# Shaping an antibody Fv against an acidic face of GroES

A surface rich in carboxylates and amides is well satisfied by water, so a binder has to make up for the hydrogen bonds it displaces. That is the problem at this site on the co-chaperone GroES from Cetobacterium, where a helical stretch, bits of strand and loop, and a charged C-terminal tail offer few hydrophobic side chains.

Target sequence: MNIKPIGKRVLIEKIQQEEKTTSGILLLATNTEKTYSLGKIISLSENSEIIEQFNVNDSIIFKNSSGFQINTDGLEFIMLDLDEILGVIENKKD

Starting Fv: VH: QVQLVQSGAEVKKPGASVKVSCKASGYTFTDYYMNWVRQAPGQGLEWMGLINPSSGDTNYAQKLQGRVTMTTDTSTSTAYMELRSLRSDDTAVYYCARNLRQKPPDYWGQGTLVTVSS VL: DIQMTQSPSSLSASVGDRVTITCKASQNIEVHFGWYQQKPGKAPKRLIYSAKYLSSGVPSRFSGSGSGTEFTLTISNLQPEDFATYYCQQADSNPYTFGQGTKLEIK

The two are predicted to dock like this:
Amino acid sequence: MNIKPIGKRVLIEKIQQEEKTTSGILLLATNTEKTYSLGKIISLSENSEIIEQFNVNDSIIFKNSSGFQINTDGLEFIMLDLDEILGVIENKKD
Amino acid sequence: QVQLVQSGAEVKKPGASVKVSCKASGYTFTDYYMNWVRQAPGQGLEWMGLINPSSGDTNYAQKLQGRVTMTTDTSTSTAYMELRSLRSDDTAVYYCARNLRQKPPDYWGQGTLVTVSS
Amino acid sequence: DIQMTQSPSSLSASVGDRVTITCKASQNIEVHFGWYQQKPGKAPKRLIYSAKYLSSGVPSRFSGSGSGTEFTLTISNLQPEDFATYYCQQADSNPYTFGQGTKLEIK
């Protein structure tokens, strides 16, 4: 099943930060203090404000627990409104 | 309404410098990159470089590296392009154009003719 | 640098015709790509962004397609105001290179 967002929305997969043993302990102690999460855009609505600002495969930063979680076909997605996106992570190509 | 208004035409001698301005209005200046593109008479479009007004970071075409400086003044929403050590083959119309990351520029200035006559 | 190769360099057509212009990138640029129209003495006007989306105010007789390395601009029902020079541009990575242009002339 392919999900196409409608309105001012994007569909993302959450990006998990993986750390080694020492960093893993430190990361666990600080994870409860984070207010944001990272995600990768996998689909865009056709809304002009969305298609003008974002690209598929963009990495974004968004508020923790934002949006609606969608689990389908064994995959986990999050539907975010435009307002819930805090920023786009720029890459070295820019 | 988005507008990019450039400074007027200039006539320069070889070896001089030129500084072209581009005043932006109708949008948040720091949200968009500013590109500079030039076009020699009868020729195609040549990308010169860009600046990110929010950080001051620049990227220049390799051919122009060392001769070009791009700056902004965020208090006046104005971008500047300075080209030094002018040569006759720098005669062109110079455009500013804004873009969002990985989108081609959407709004362009009216162009500034720079003539370098020997 | 990513090279953008446009074809044809020029073409002649009549009002009402359908024309196709192509652009090839020297490497995969996904859909970070656009088309411009330029008339003599004027700044380029963006027609298409992200390979297929029409810019605001662009007539629906213009359409874009493609991804990766090959891109196409199609103009259907050609109008007198469409006789101009067309440029492609990649926006994937610096330098944001242009194609060499296609001059569309009235037959």

Every structure and effect here is computed, with no experimental confirmation. Binder residues carry H: or L: for the heavy or light chain, and unprefixed residues are the target's. Numbering is sequential along each chain and follows no antibody scheme. Each design is made from the best so far, the baseline, and compared with it.

## CDR-L2 beside the helix

Adding L:Ser50His to the binder should make predicted binding much weaker. The serine only grazes Ile51 and Asn55, yet with histidine there the complex cannot be modelled reliably. A ring may simply need more room than this position offers.

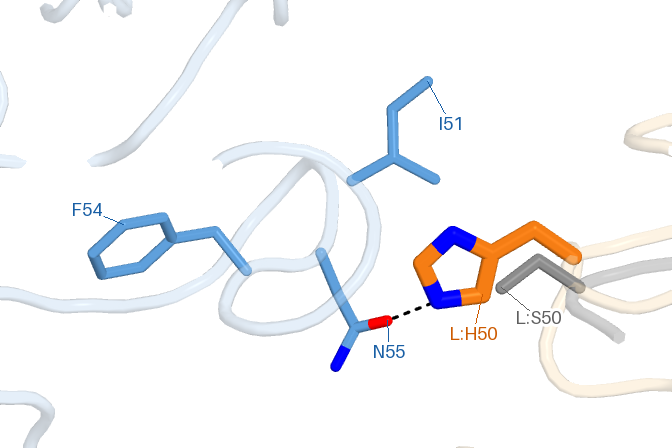
L:Ser50His near Ile51, Phe54 and Asn55, with the old side chain in gray, the new one in orange and target residues in blue. The close-ups each come from a single predicted structure, whose polar contacts are dashed; some don't hold up in repeat predictions, and the text doesn't count them.

## The heavy-chain loops between helix and tail

For H:Gln102Thr, the predicted outcome is essentially no change in affinity. The CDR-H3 glutamine brushes Asn55, Asp58 and the tail. Threonine hydrogen-bonds to Asn55, but neighbouring H:Arg101 stops packing against Asp94. The gain and loss may cancel, and glutamine stays.

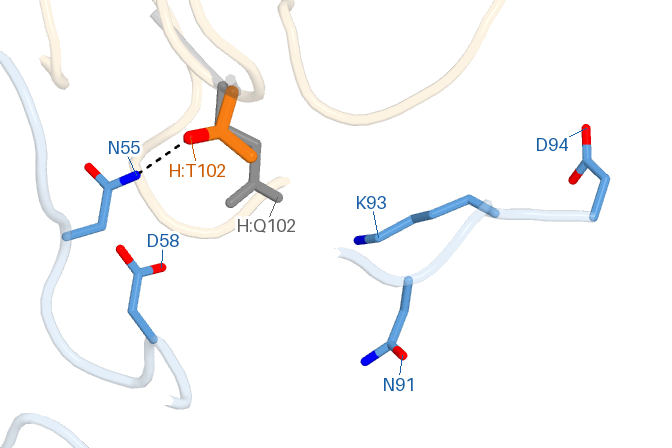
H:Gln102Thr among Asn55, Asp58, Asn91, Lys93 and Asp94.

On H:Tyr33Lys/H:Lys103Tyr, the computed verdict is a badly impaired binder. In the baseline, H:Tyr33 hydrogen-bonds to Glu90, while H:Lys103 lies against Glu52 and bonds to Asn55 and the backbone of Ile51 and Phe54. An ammonium group suits the carbonyls exposed at a helix end in a way tyrosine would struggle to copy. The variant has no dependable binding mode, though, and either replacement could be responsible.

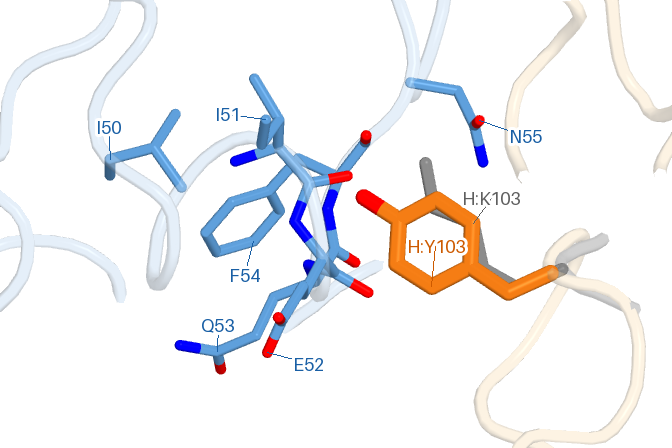
H:Lys103Tyr laid onto the baseline pose, beside the target stretch from Ile50 to Asn55.

Taken as a pair, H:Leu100Tyr/H:Arg101Gly appears to disfavor modelled binding strongly. The leucine rests on Gln53, and the arginine lies against Glu90 and forms salt bridges with Asp58 and Asp94. The variant cannot be placed with confidence. Glycine removes a large contact surface and may loosen CDR-H3, but its effect cannot be separated from the tyrosine's.

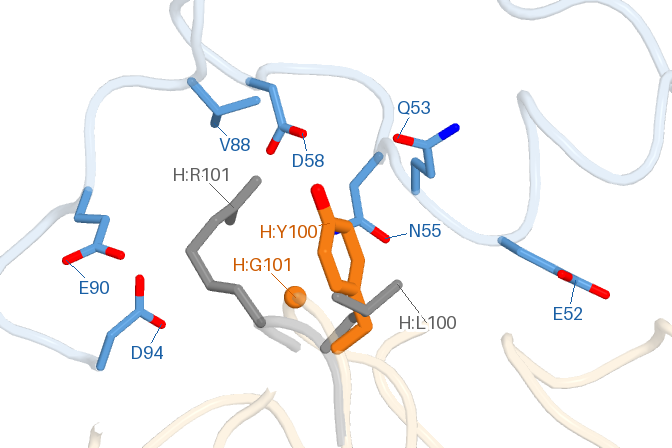
H:Leu100Tyr/H:Arg101Gly laid onto the baseline pose, with Gln53, Asp58, Glu90 and Asp94.

The H:Tyr33Arg/H:Gln102Arg variant probably binds better, by prediction, and becomes the baseline. H:Arg33 gives up the tyrosine's bond to Glu90 for one to the Asp94 backbone, and H:Arg102 turns a glancing contact into a salt bridge with Asp94. L:Tyr96 also gains a bond to that backbone, while L:Asp92 loses its salt bridge to Lys93. Positive charge around the acidic end of the chain is a plausible explanation, though neither arginine can be credited alone.

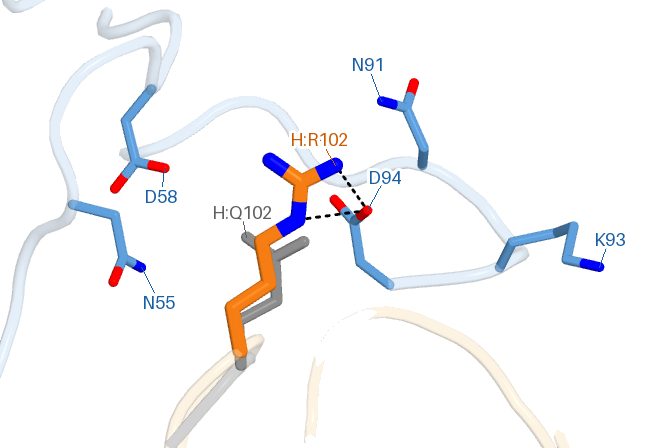
H:Gln102Arg with Asn55, Asp58, Asn91, Lys93 and Asp94.

## The light chain at the helix and the tail

Adding L:Ser50Gly/L:Tyr96Met to this baseline is expected to weaken binding. Neither new residue keeps a steady contact, so the serine's light touch is gone, along with the tyrosine's packing and backbone hydrogen bond at Asp94. L:Asp92 recovers its salt bridge to Lys93, apparently without making up the difference.

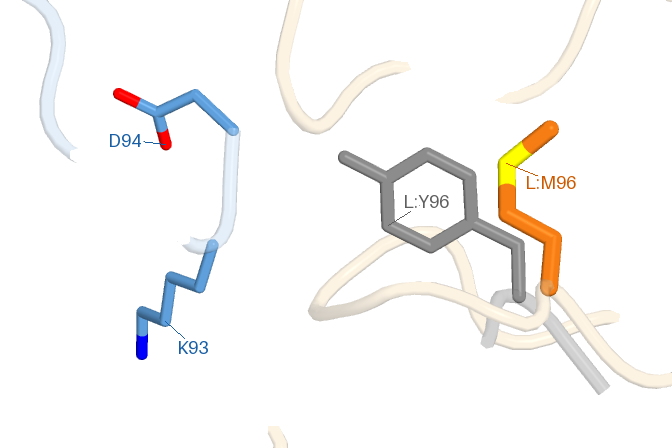
L:Tyr96Met beside Lys93 and Asp94.

For L:Tyr49Arg/L:Tyr96Asn, the prediction is a large loss of affinity. L:Tyr49 is a framework residue whose ring covers Ile51 and Glu52, while L:Tyr96 holds Asp94. No trustworthy complex emerges, perhaps because aromatic contacts are removed at helix and tail together.

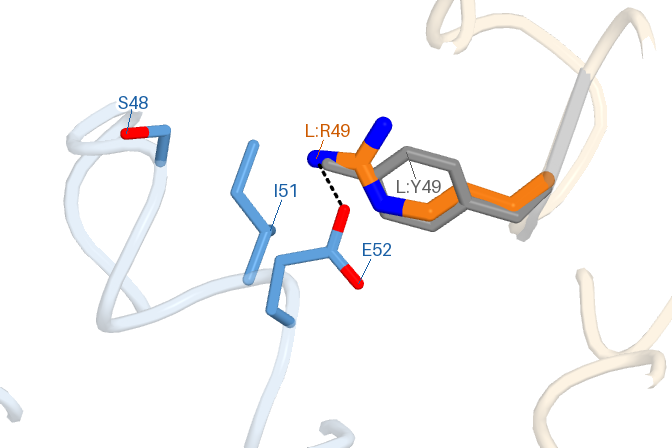
L:Tyr49Arg beside Ser48, Ile51 and Glu52.

The computed verdict on L:Tyr53His is an impaired binder. This CDR-L2 tyrosine lies against Glu46 and Ile51 and hydrogen-bonds to Glu46. Histidine keeps only the Ile51 contact, which suggests that the longer phenol is needed to reach the glutamate.

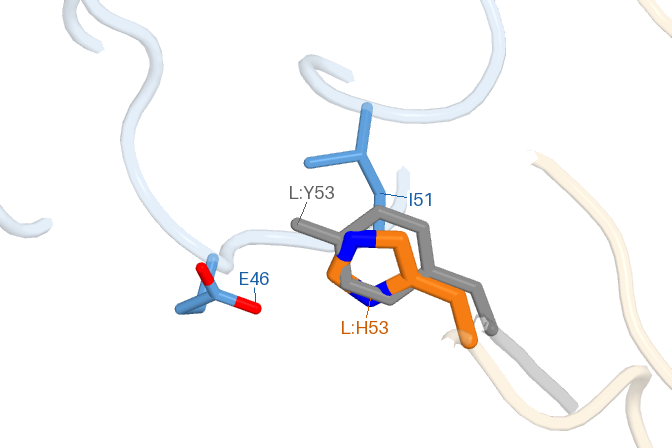
L:Tyr53His with Glu46 and Ile51.

Taken on its own, L:Asp92Tyr appears neutral for predicted binding. Aspartate and tyrosine both merely skim Lys93 and Asp94. With its salt bridge already absent from the baseline, this CDR-L3 position seems to have little to lose, and the replacement is not kept.

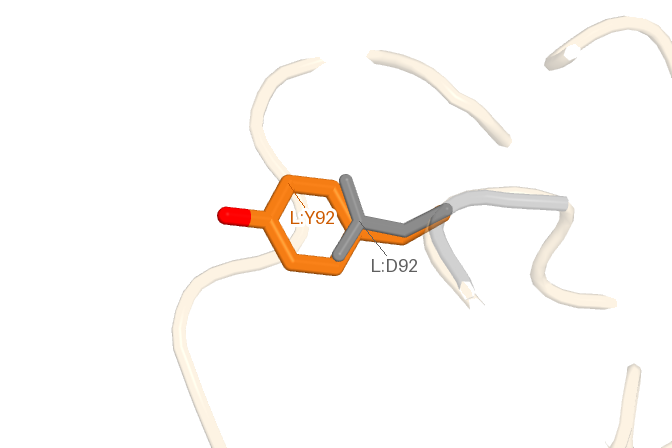
L:Asp92Tyr, with no target residue near enough to be drawn.

Modelled with the target, L:Tyr49Asp/L:Ser50Arg is seemingly a far weaker binder. It has no reliable arrangement to inspect, but the baseline suggests possible trouble at both positions. Aspartate would put a carboxylate near Glu52 in place of a packed ring, and arginine would add bulk where histidine was already poorly tolerated.

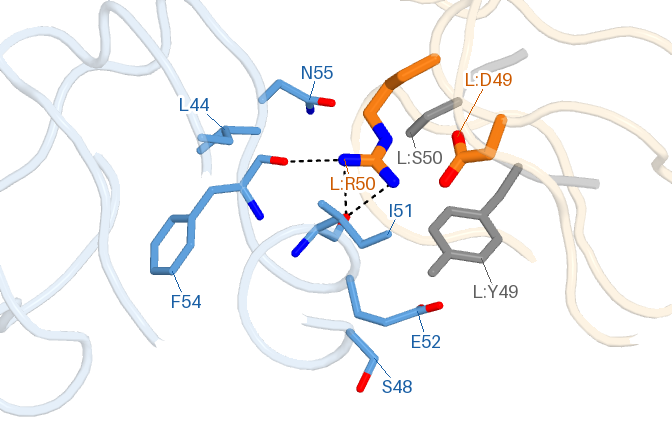
L:Tyr49Asp/L:Ser50Arg near Ile51, Glu52, Phe54 and Asn55.

## CDR-H3 and the light-chain tyrosines

The H:Arg101Tyr/L:Tyr53Leu variant is predicted to bind much worse. In the baseline, the arginine pairs with Asp58 and Asp94 and lies along Val88 and Glu90, while L:Tyr53 spans Glu46 and Ile51. Separate patches change at once and no convincing complex results, so this design alone cannot say which matters more.

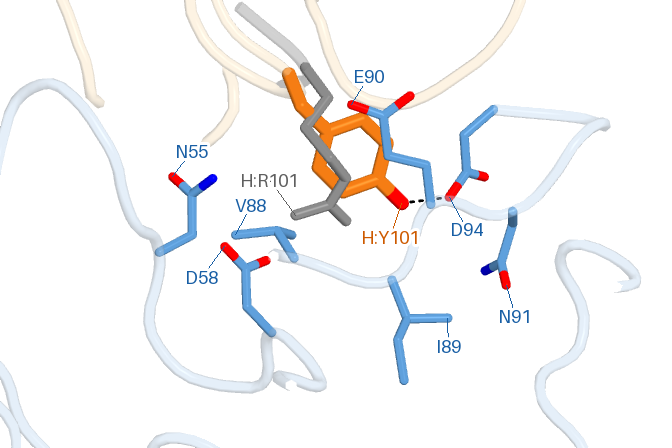
H:Arg101Tyr among Asp58, Val88, Glu90, Asn91 and Asp94.

Adding H:Leu100Asn should leave computed binding about the same. Leucine's packing against Gln53 gives way to a hydrogen bond with the Glu52 backbone. It looks like an even trade, and the baseline keeps leucine.

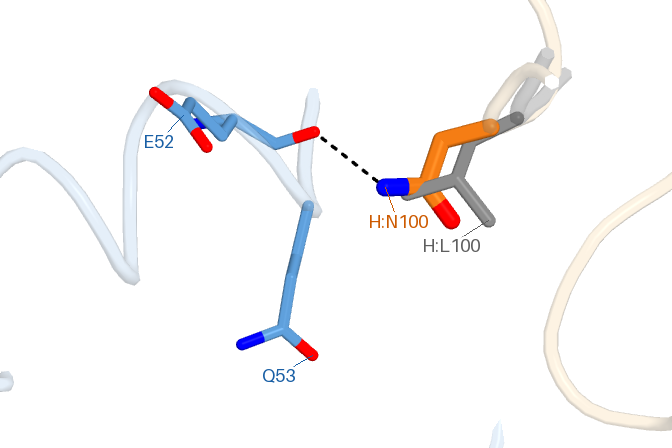
H:Leu100Asn beside Glu52 and Gln53.

For L:Tyr49Arg/L:Tyr96Phe, the predicted outcome is a severe loss of affinity. Phenylalanine preserves a ring at L:96 but lacks the hydroxyl for bonding to the Asp94 backbone, and the Fv again finds no settled position. Suspicion falls on losing the L:Tyr49 ring over Ile51 and Glu52, although both designs carrying L:Arg49 also lose that hydroxyl.

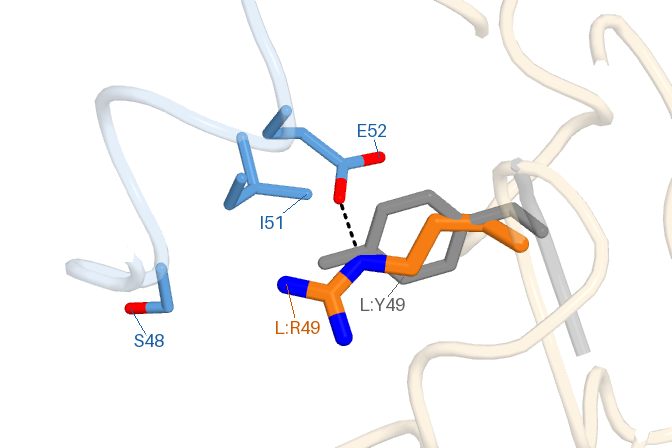
L:Tyr49Arg with Ser48, Ile51 and Glu52.

Taken on its own, H:Arg101Tyr appears to favor modelled binding, and it joins the baseline. The salt bridges to Asp58 and Asp94 go, but tyrosine keeps the packing against Val88, Glu90 and Asp94 and hydrogen-bonds to Asp94 and the Asn91 backbone. Elsewhere, H:Asn59 reaches the Lys92 backbone and H:Lys103 settles against Gln53 and Phe54, while Lys93 loses its packing with L:Ser93 and its backbone bond with L:Asn94. Packing and hydrogen bonding seem to matter more than charge at H:101. The earlier loss with this replacement therefore points to L:Tyr53Leu, or to the combination.

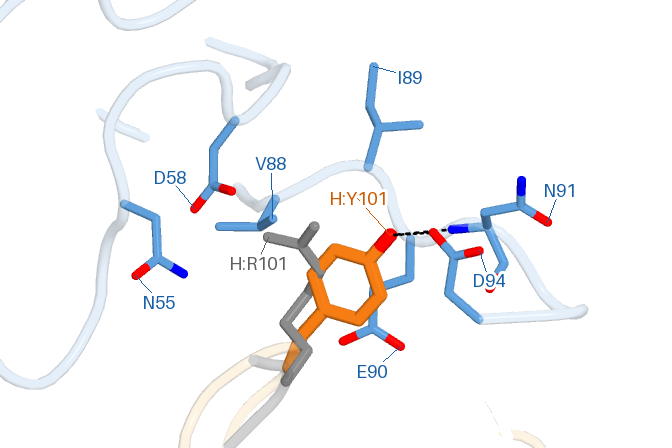
H:Arg101Tyr with Asp58, Val88, Glu90, Asn91 and Asp94.

## The light-chain framework and CDR-L3

Modelled in the complex, L:Tyr49Val is seemingly a weaker binder. Valine hardly reaches Ile51 and Glu52, which the ring used to cover. L:Arg46 gains a salt bridge to Glu52 and L:Ser50 a bond to Asn55, but H:Asp106 now sits close to the like-charged Glu52. The bonds from L:Tyr53 to Glu46 and H:Asn59 to Lys92 disappear, as does the packing of H:Lys103 on Gln53. The ring may thus help seat the wider interface.

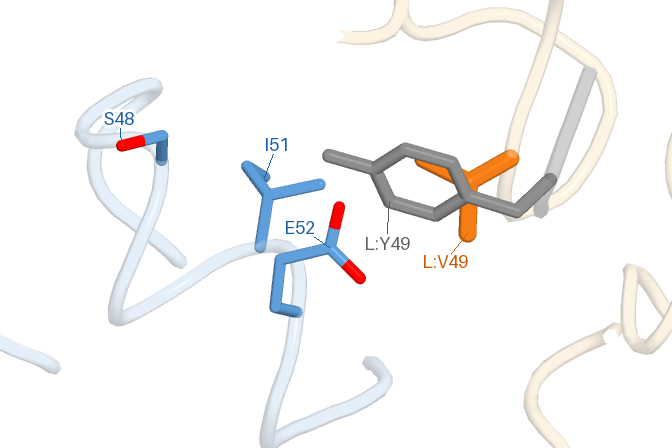
L:Tyr49Val next to Ser48, Ile51 and Glu52.

The L:Asp92His/L:Tyr96His variant probably binds better, going by the prediction, and both replacements are carried forward. L:His92 only brushes Asp94, as the aspartate did. L:His96 keeps the hydrogen bond to the Asp94 backbone without the tyrosine's packing, and L:Asn94 now lies against Lys93 and regains its backbone bond there. Removing a negative charge near Asp94 may help, as may a smaller donor that lets the tail settle against CDR-L3, but this design cannot distinguish the two.

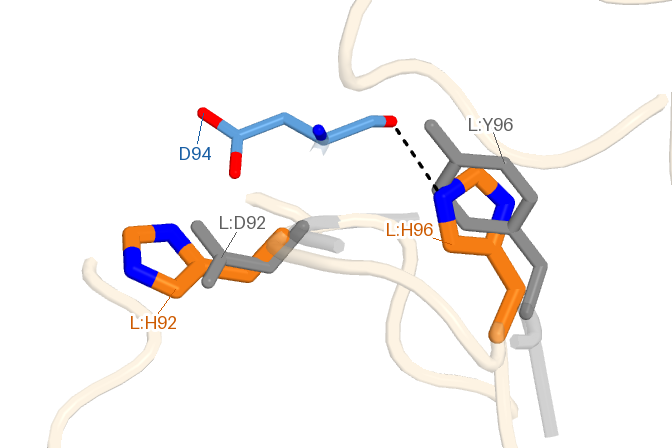
L:Asp92His/L:Tyr96His with Asp94.

## The contacts at Glu46 and Asp94

Adding L:Tyr53Val is expected to make binding weaker. Like histidine before it, valine holds on to Ile51 but loses both the packing and the hydrogen bond at Glu46. Covering the isoleucine seems to be only part of this position's job.

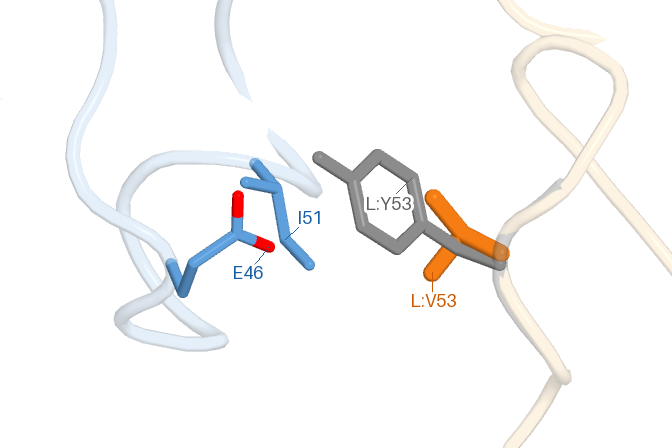
L:Tyr53Val beside Glu46 and Ile51.

For H:Arg102Met/L:Tyr53Phe, the predicted outcome is a large loss of affinity. Methionine lies against Glu90 and Asn91 instead of pairing with Asp94, and phenylalanine keeps the tyrosine's packing but cannot bond to Glu46. The Fv shifts on the target: H:Arg33 loses the Asp94 backbone, and H:Tyr101 gives up Glu90 and Asn91 while picking up Gln53. New contacts to Asn55 from L:Val31 and L:Ser50 apparently do not compensate. The lost polar links may have fixed the orientation, though their shares are unknown.

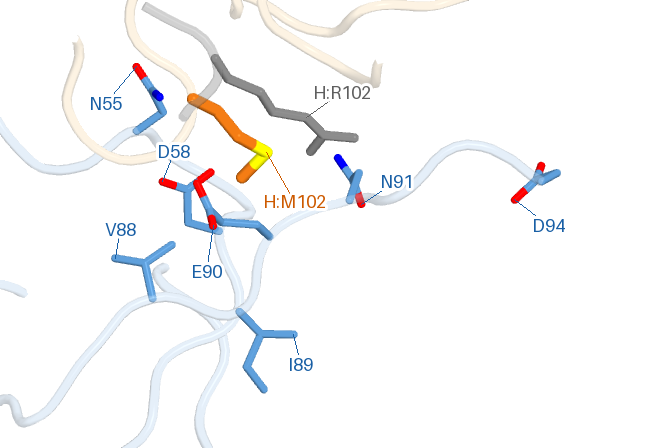
H:Arg102Met among Asp58, Glu90, Asn91 and Asp94.

## The interface as a whole

The best design carries H:Tyr33Arg/H:Arg101Tyr/H:Gln102Arg/L:Asp92His/L:Tyr96His and is predicted to bind far better than the starting Fv, in a confidently modelled complex.

Its sequence: VH: QVQLVQSGAEVKKPGASVKVSCKASGYTFTDYRMNWVRQAPGQGLEWMGLINPSSGDTNYAQKLQGRVTMTTDTSTSTAYMELRSLRSDDTAVYYCARNLYRKPPDYWGQGTLVTVSS VL: DIQMTQSPSSLSASVGDRVTITCKASQNIEVHFGWYQQKPGKAPKRLIYSAKYLSSGVPSRFSGSGSGTEFTLTISNLQPEDFATYYCQQAHSNPHTFGQGTKLEIK

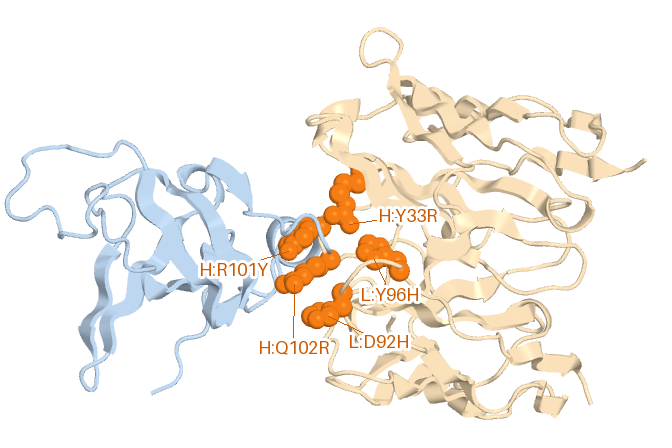
The whole final complex, with the target in pale blue, the binder in pale orange and the side chains that differ from the start as orange spheres.

At the tail, the predictions favor surrounding Asp94 with hydrogen-bond donors and positive charge. Arginines at H:33 and H:102, which arrived together, engage its backbone and form a salt bridge, and histidine or tyrosine at L:96 also bonds to its backbone. An acidic site does not call for a cation everywhere, however. At H:101, a tyrosine that lies along Val88 and Glu90 and bonds to Asn91 and Asp94 outperforms a salt-bridging arginine.

Around the helix, the predictions favor what the Fv starts with: tyrosine at L:49 over Ile51 and Glu52, tyrosine at L:53 reaching both Ile51 and Glu46, and a small serine at L:50. Lysine at H:103 looks well suited to the backbone at the helix end, though it is replaced only as part of a pair. There is more freedom at H:100, which accepts asparagine, and at L:92, which accepts tyrosine.

The predictions argue against bulk at L:50 and shorter side chains at L:49 or L:53. On the less direct evidence of paired replacements, they also disfavor a charge at L:49, glycine at H:101, and giving up the hydrogen bond at L:96 or the salt bridge at H:102.